# Antibody Fv variants against 6,7-dimethyl-8-ribityllumazine synthase

Target, 6,7-dimethyl-8-ribityllumazine synthase from Actinomycetota: MSGHTGAIPELPDVDASSVSLGIVVSTWHATICDALLEGALRAAGQLGVTEPVVVRVHGAIEIPVVAQALARKCDAVVALGVVIRGETPHFDYVCDAVTQGLTRVSLDLGTPVANGVLTTNTEQQALARAGLPNSSEDKGAQAAAAALSTALVLRDLAS

Starting Fv: VH: EVQLVESGAEVKKPGSSVKVSCKASGDKFSNYTYSWVRQAPGQGLEWMGGILPIIEYTNYAQKFQGRVTITADESTSTAYMELSSLRSEDTAVYYCAREKRYVSLKSGPGRFLDVWGQGTTVTVSS VL: QSALTQPASVSGSLGQSVTISCTGSSSLDLFYNPVSWYQQHPGKAPNLMIYDSVRASGVSNRFSGSKSGNTASLTISGLQAEDEADYYCSSEDSNFRIVFGGGTKLTVL

Co-folded model of the target and the binder:
């Protein structure tokens, strides 16, 4: 089969130009994290958000506190990063800290925080989801679209 | 048509402080990082630090850590740089500049300073 | 002692091409970090010319940026008198700090 049958998902047909977006991205494993950020920026731009706030941190463990700072000021937040099993004996603790941290930030502040932090057993699994030319999934783009769409849903519910 | 307008030239004595302002117009001030870059006479460009106003996130060059304080006022769209304990070698032109970010396909995330203020001359002499 | 190294000066004749190099260090590897280039005429603020390989708005196509490994290059073709200026490369270190090269004075002969 030429090409793959699981095309990178189409973005929702919504106008999010009035939504402020903050992005926090870790920098460890630059190839994966750069691809996640590119995908998120591309998706945000397609939905009308051309100048999101972007903050970089060194590692995934630093993501939740920065997401919290952004969630106080932005209508939506995207968290991007990667954690790969076997590169730290603390894999389960880091994944748990990130997931619980982001969920808590979102619920405490009432701000959508999309979790685009890849947690995988292997590097190849993370590469496959990062929206690179050979990837089967574009998690950065998906996370940005989800955050923006949810922000619009919350606005509709508040009106 | 983003513009950055800095405060006027200053003459200071050693040991004092200077605070330079940078007023932005034509953009969403809080969403951009604003950097301060200085240039001593006949010398190169030297990054001092920057601020992202929306969350008041600052980062300083190691050389200036402890002497420089960068702040922002979202209500007036103005960034400030204060340099304390001035010495004669702090005589320079101080520029503010707006930062934009991008992702290079080859090199990853990058940043550049696309809009610059006119520069503020600070002279430190006895 | 910048983490980015530029030659102090380069020269070229009108109509010729010149290349200004910018080499990273162990603390700032240009393979992983994009480079931007600034032009500064005497008494003026710097002006963004190139970020990575992209020309800033309004910049002549005589200016091009490239990068190979840990070395970035600014090439100016069809040299004109107004190209005589100081040129700075810039990138970001591992602590998200902006670093400028020492600058290169271009003399047009």
């Amino acid at each position: 089969m030429s090409g793959h049958t699981g095309a990178i998902p189409e973005l929702p047909d919504v106008d999010a130009s009035s939504v402020s977006l903050g992005i926090v991205v870790s920098t460890w494993h630059a190839t994966i994290c750069d691809a996640l950020l590119e995908g998120a920026l591309r998706a945000a731009g397609q939905l009308g958000v051309t100048e999101p706030v972007v903050v970089r941190v060194h590692g995934a463990i630093e993501i939740p506190v920065v997401a919290q700072a952004l969630a106080r000021k932005c209508d939506a937040v995207v968290a991007l990063g990667v954690v790969i099993r076997g590169e730290t004996p603390h894999f389960d603790y880091v994944c748990d800290a990130v997931t619980q941290g982001l969920t808590r930030v979102s619920l405490d502040l009432g701000t959508p925080v999309a979790n685009g932090v890849l947690t995988t057993n292997t590097e190849q699994q993370a590469l496959a989801r990062a929206g690179l030319p050979n990837s089967s999934e574009d998690k950065g783009a998906q996370a940005a679209a989800a955050a923006l769409s949810t922000a619009l849903v919350l606005r509709d519910l508040a009106s | 048509e983003v513009q950055l307008v800095e405060s006027g030239a200053e003459v200071k004595k050693p040991g004092s402080s200077v605070k330079v302002s940078c007023k932005a117009s034509g953009d969403k001030f809080s969403n951009y990082t604003y950097s301060w870059v200085r240039q001593a006479p006949g010398q190169g460009l030297e990054w001092m630090g920057g601020i992202l106003p929306i969350i008041e996130y600052t980062n300083y060059a190691q050389k200036f850590q402890g002497r420089v304080t960068i702040t922002a006022d979202e209500s007036t769209s103005t960034a400030y740089m204060e340099l304390s304990s001035l010495r004669s070698e702090d005589t320079a032109v101080y520029y503010c500049a707006r930062e934009k970010r991008y992702v290079s396909l080859k090199s990853g995330p990058g940043r550049f300073l696309d809009v610059w203020g006119q520069g503020t001359t600070v002279t430190v002499s006895s | 002692q910048s983490a980015l190294t530029q030659p102090a000066s380069v020269s070229g004749s009108l109509g010729q091409s010149v290349t200004i190099s910018c080499t990273g260090s162990s603390s700032l590897d240009l393979f992983y970090n994009p480079v931007s280039w600034y032009q500064q005429h005497p008494g003026k603020a710097p002006n963004l010319m190139i970020y990575d390989s992209v020309r800033a708005s309004g910049v002549s196509n005589r200016f091009s940026g490239s990068k190979s490994g840990n070395t970035a290059s600014l090439t100016i073709s069809g040299l004109q008198a107004e190209d005589e200026a100081d040129y700075y490369c810039s990138s970001e270190d591992s602590n998200f700090r902006i670093v400028f090269g020492g600058g290169t004075k271009l003399t047009v002969l």

The site centres on a target strand running from Val53 to Val57, largely hydrophobic apart from Arg56. Around it lie the target's loop residues Thr27, Glu51 and His58 and two helical patches, one at Asp34 to Glu38 and one at Ala69 to Lys73.

Antibody residues are marked VH or VL, and all others belong to the target. Numbering is sequential along each chain and follows no antibody scheme. Every structure and outcome here comes from computation, and no affinity is measured.

1. VL Glu92Asp, in CDR-L3, is predicted to be severely damaging. The glutamate forms a salt bridge with target Arg56. Aspartate keeps the charge but is one methylene shorter and may not reach, although the modelled complex is too uncertain to confirm this. The starting design stays.

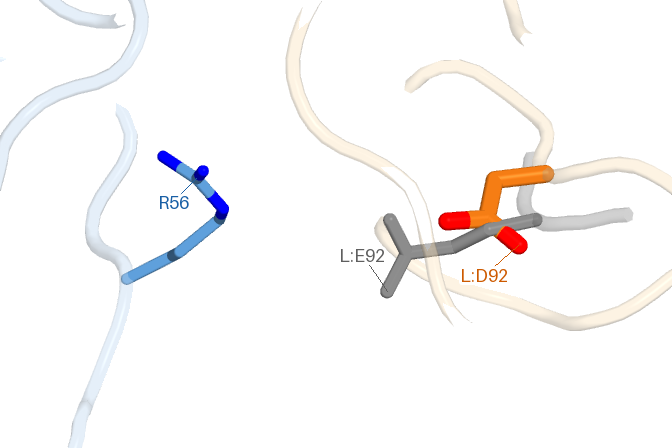
VL Glu92Asp beside target Arg56, with the old side chain in gray, the new one in orange and the target residue in blue. Dashes in these pictures mark polar contacts in a single prediction; the text goes by what most predictions agree on, which may be fewer bonds.

2. VH Tyr57Leu, in CDR-H2, gives a large predicted gain. The tyrosine has no stable contact with the target, and the leucine only grazes Val55. A smaller aliphatic side chain may fit better beside the hydrophobic strand, but so light a contact hardly explains the size of the effect. This becomes the best design so far.

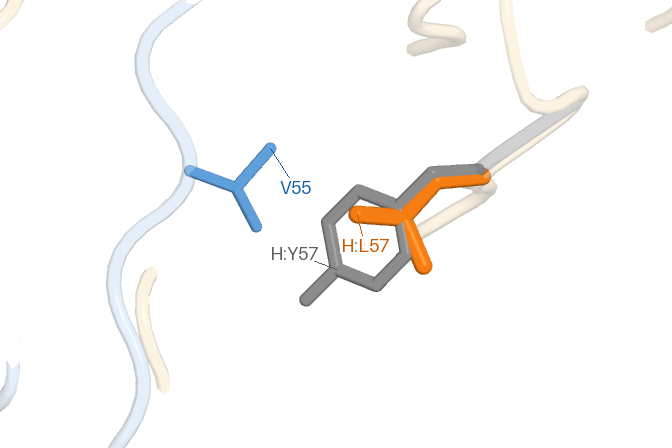
VH Tyr57Leu with target Val55.

3. VH Arg111Phe, in CDR-H3, is predicted to be deleterious and is dropped. It removes a positive charge near target Arg56, but the phenylalanine finds no lasting partner. Elsewhere, VH Glu74 gains a salt bridge with Lys73. Less repulsion and a new ion pair would ordinarily help, so the contacts leave this loss unexplained.

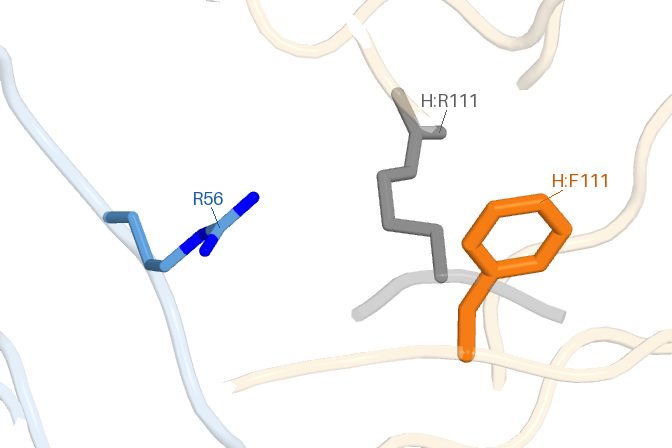
VH Arg111Phe with target Arg56.

4. Combining VH Asn31Glu in CDR-H1 with VL Phe96Gln in CDR-L3 brings a large predicted loss. VH Glu31 still rests on target Val53 but lacks the asparagine's hydrogen bond to the Glu51 backbone. VL Phe96 covers Thr27, Arg56, Val57 and His58, whereas the glutamine meets only Arg56, also hydrogen bonding to its backbone. Among other shifts, VL Ser94 loses a backbone hydrogen bond with His58. Lost aromatic packing is a plausible cause, but neither mutation is tested alone, and neither is kept.

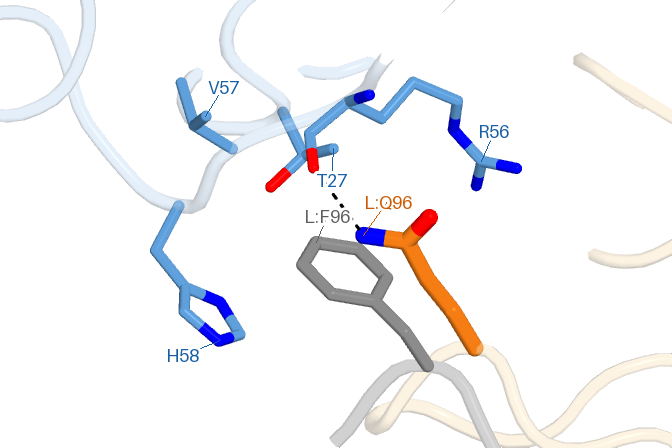
VL Phe96Gln with target Thr27, Arg56, Val57 and His58.

5. VH Ser107Arg, in CDR-H3, is predicted to be neutral. The serine brushes target Asp34, and the arginine brushes Ala30 and Asp34 without forming a salt bridge. The position seems too peripheral for the charge to matter, and serine stays.

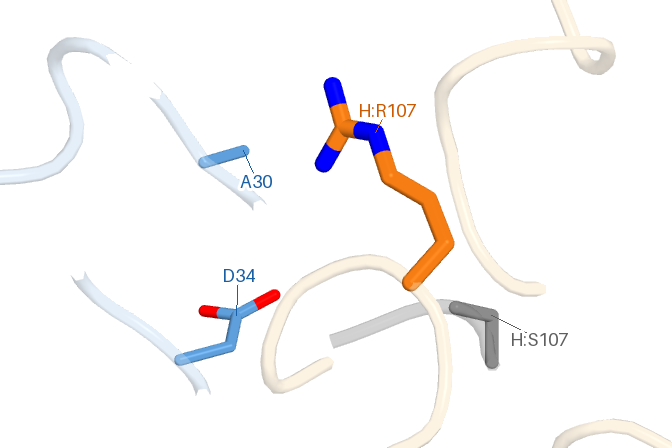
VH Ser107Arg with target Ala30 and Asp34.

6. VH Arg101Leu, also in CDR-H3, is predicted to be advantageous. Both side chains lie against target Val54. Leucine probably suits that nonpolar contact better, and it removes a positive charge that sits near Arg56 in the starting model. The mutation is carried forward.

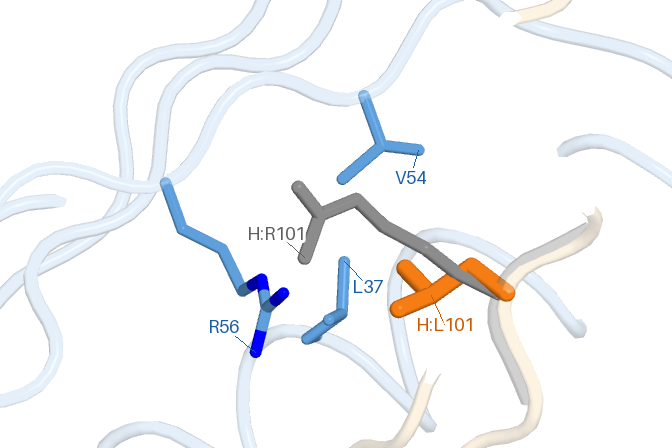
VH Arg101Leu with target Leu37, Val54 and Arg56.

7. Together, VH Pro109Ser and VH Arg111Phe in CDR-H3 are predicted to be beneficial. The serine hydrogen bonds to target Asp34, which the proline only leans on. The phenylalanine now packs against Arg56, replacing a close pair of like charges. VH Leu105 also reaches Leu132 and VL Asn95 hydrogen bonds to His58, while VH Val103 leaves Leu41 and VH Asp27 nears the similarly charged Glu51. Given candidate 3, the phenylalanine's value seems to depend on VH Ser109, VH Leu101 or both, and neither new mutation can be credited separately. Both join the best design so far.

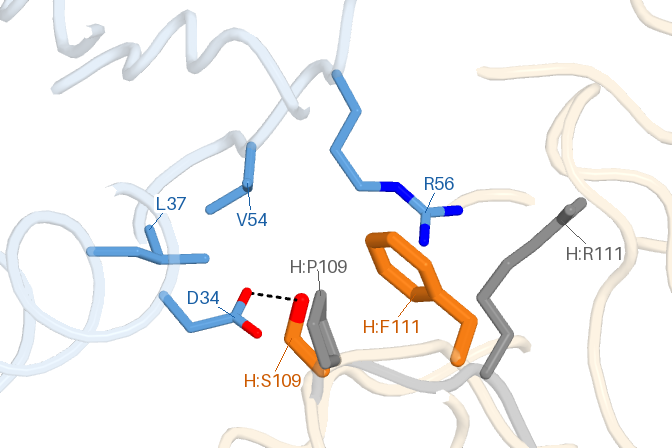
VH Pro109Ser and VH Arg111Phe with target Asp34, Leu37, Val54 and Arg56.

8. With VH Gly108Asp in CDR-H3, the prediction is essentially unchanged. The glycine's faint contact with target Asp34 disappears, and the aspartate makes no stable contact in its place. The recently gained contacts with Leu132 and His58 go too, perhaps offset by VH Asp27 parting from Glu51. Glycine is retained.

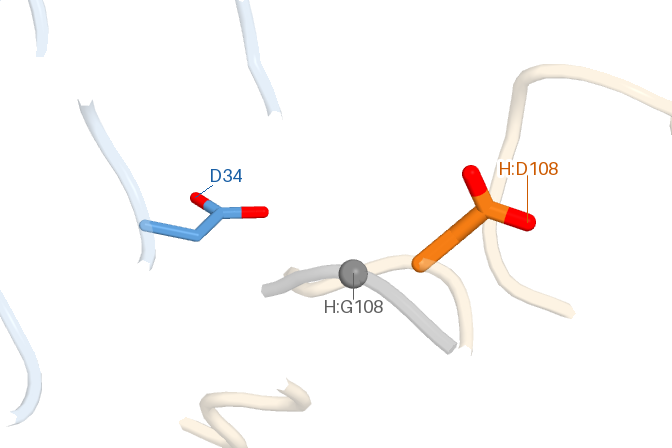
VH Gly108Asp with target Asp34.

9. VL Asn33Thr, in CDR-L1, is predicted to be tolerated. Neither residue engages the target consistently, which probably explains why exchanging two small polar side chains matters little. The mutation is not adopted.

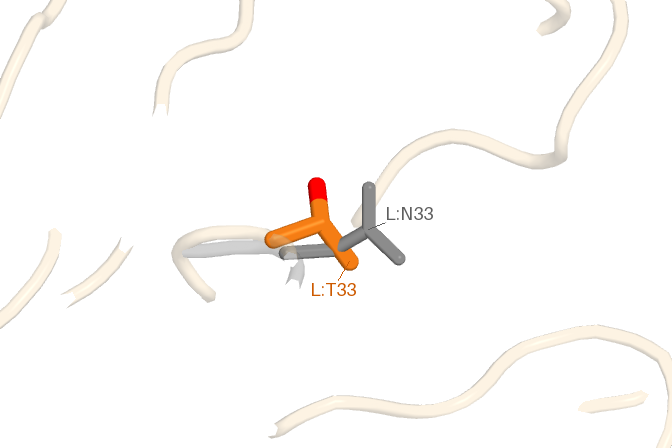
VL Asn33Thr, with no target residue near enough to draw.

10. VL Phe96Trp, in CDR-L3, yields neither a predicted gain nor a loss. Tryptophan covers the same target residues, Thr27, Arg56, Val57 and His58, though VL Ser94 and VL Asn95 lose their hydrogen bonds with His58. Either aromatic ring appears to serve, and phenylalanine stays.

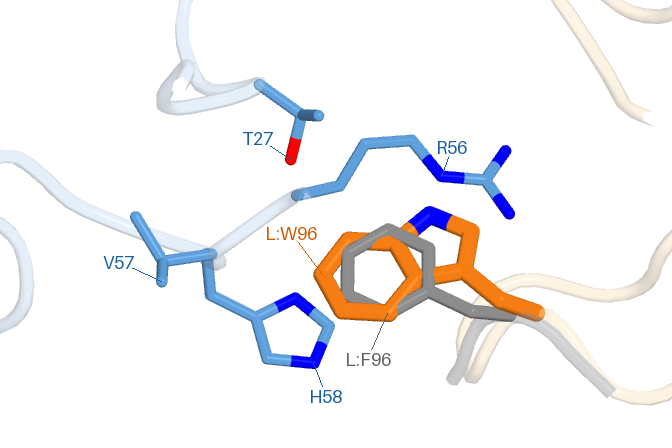
VL Phe96Trp with target Thr27, Arg56, Val57 and His58.

11. VH Leu105Tyr, in CDR-H3, is predicted to be neutral. The leucine sits against target Ala35, Glu38 and Leu132. Tyrosine keeps Ala35 and Leu132, extends to Thr31 and Pro133, and has a backbone hydrogen bond with Glu38. The broader contact may be balanced by loss of the bond between VL Asn95 and His58. Leucine is retained.

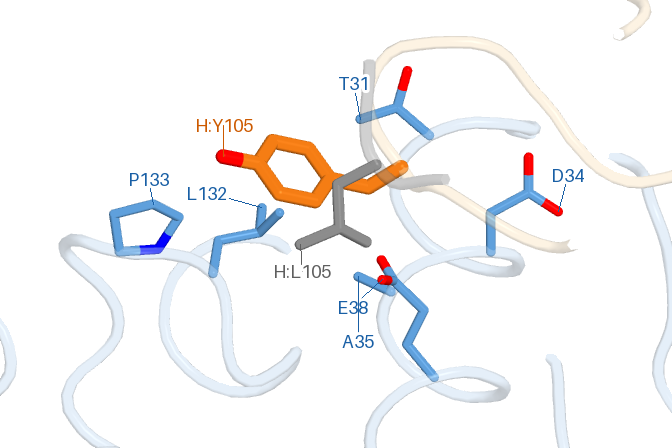
VH Leu105Tyr with target Thr31, Asp34, Ala35, Glu38, Leu132 and Pro133.

12. For VH Ile54Trp in CDR-H2, the result is a predicted loss. Tryptophan preserves the isoleucine's packing against target Val53 and Lys73 and the backbone hydrogen bond with Lys73, and it adds Cys74. VH Glu74 also pairs with Lys73, and VL Tyr32 meets Ala30. These contacts do not account for the loss, though the bulky ring may fit less comfortably. The candidate is set aside.

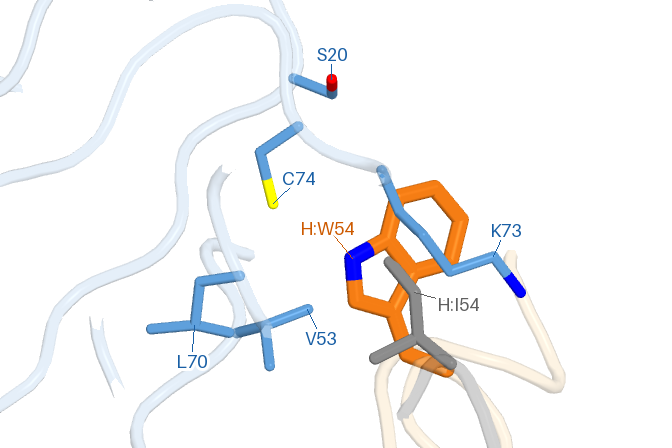
VH Ile54Trp with target Ser20, Val53, Leu70, Lys73 and Cys74.

13. VL Asn95Tyr, in CDR-L3, is predicted to be tolerated. A hydrogen bond to target His58 gives way to a glancing contact, suggesting that the bond is dispensable. The best design so far keeps asparagine.

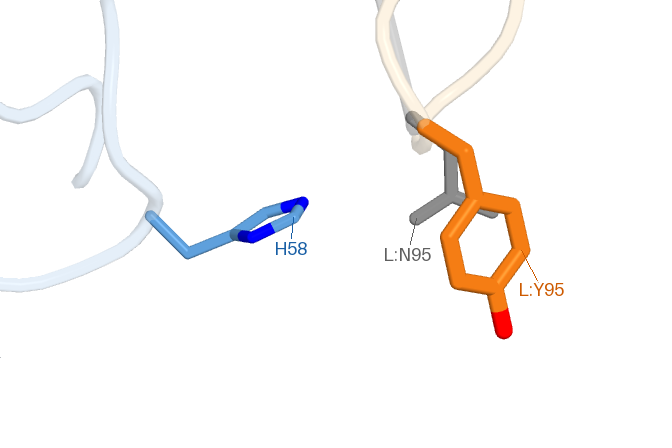
VL Asn95Tyr with target His58.

14. VH Tyr34Arg, in CDR-H1, makes little predicted difference and is not kept. Neither side chain holds a contact with the target. Elsewhere, contacts gained at Ala30 and Asp34 may compensate for those lost at Leu132 and His58.

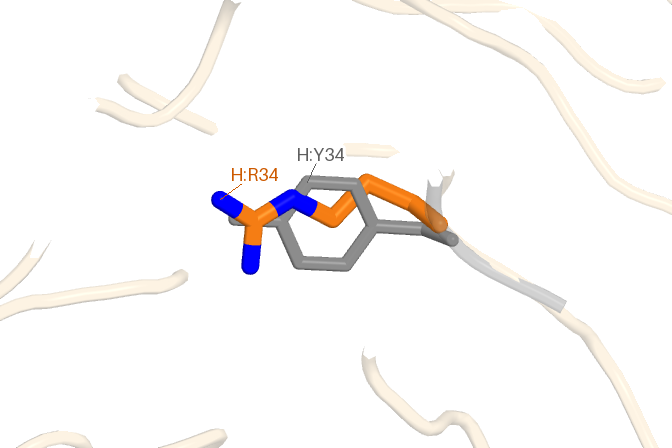
VH Tyr34Arg, with no target residue within drawing range.

Candidate 7 is the best design overall, with a confidently modelled interface and a large predicted gain over the start. It carries VH Tyr57Leu, VH Arg101Leu, VH Pro109Ser and VH Arg111Phe, with VL unchanged.

Final Fv: VH: EVQLVESGAEVKKPGSSVKVSCKASGDKFSNYTYSWVRQAPGQGLEWMGGILPIIELTNYAQKFQGRVTITADESTSTAYMELSSLRSEDTAVYYCAREKLYVSLKSGSGFFLDVWGQGTTVTVSS VL: QSALTQPASVSGSLGQSVTISCTGSSSLDLFYNPVSWYQQHPGKAPNLMIYDSVRASGVSNRFSGSKSGNTASLTISGLQAEDEADYYCSSEDSNFRIVFGGGTKLTVL

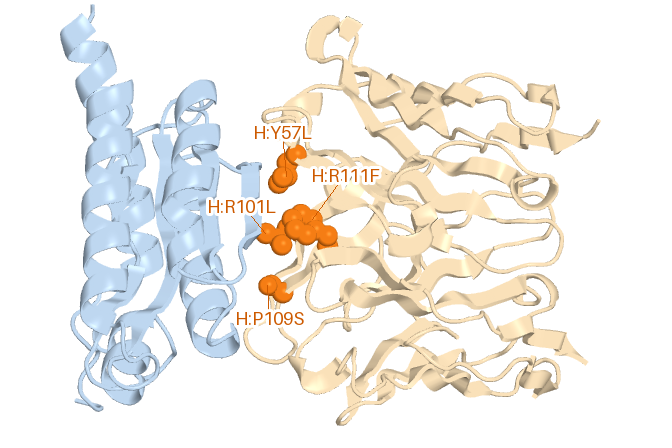
The whole final complex, with the target in pale blue, the Fv in pale orange and side chains that differ from the start as orange spheres.

Against this target, the predictions favor moderately sized aliphatic side chains along the central strand: VH Ile54 at Val53, VH Leu101 at Val54 and VH Leu57 near Val55. Around target Arg56 they favor a glutamate at VL 92 for the salt bridge and an aromatic ring at VL 96. They also favor serine at VH 109, hydrogen bonding to Asp34, together with phenylalanine at VH 111, in a design that has VH Leu101. At VH 105, leucine and tyrosine serve about equally.

The predictions argue against shortening VL Glu92, enlarging VH Ile54 to tryptophan, introducing VH Phe111 without the other CDR-H3 mutations, or combining VH Glu31 with VL Gln96. The charges tried at VH 34, VH 107 and VH 108, which have little or no contact with the target, bring no predicted advantage.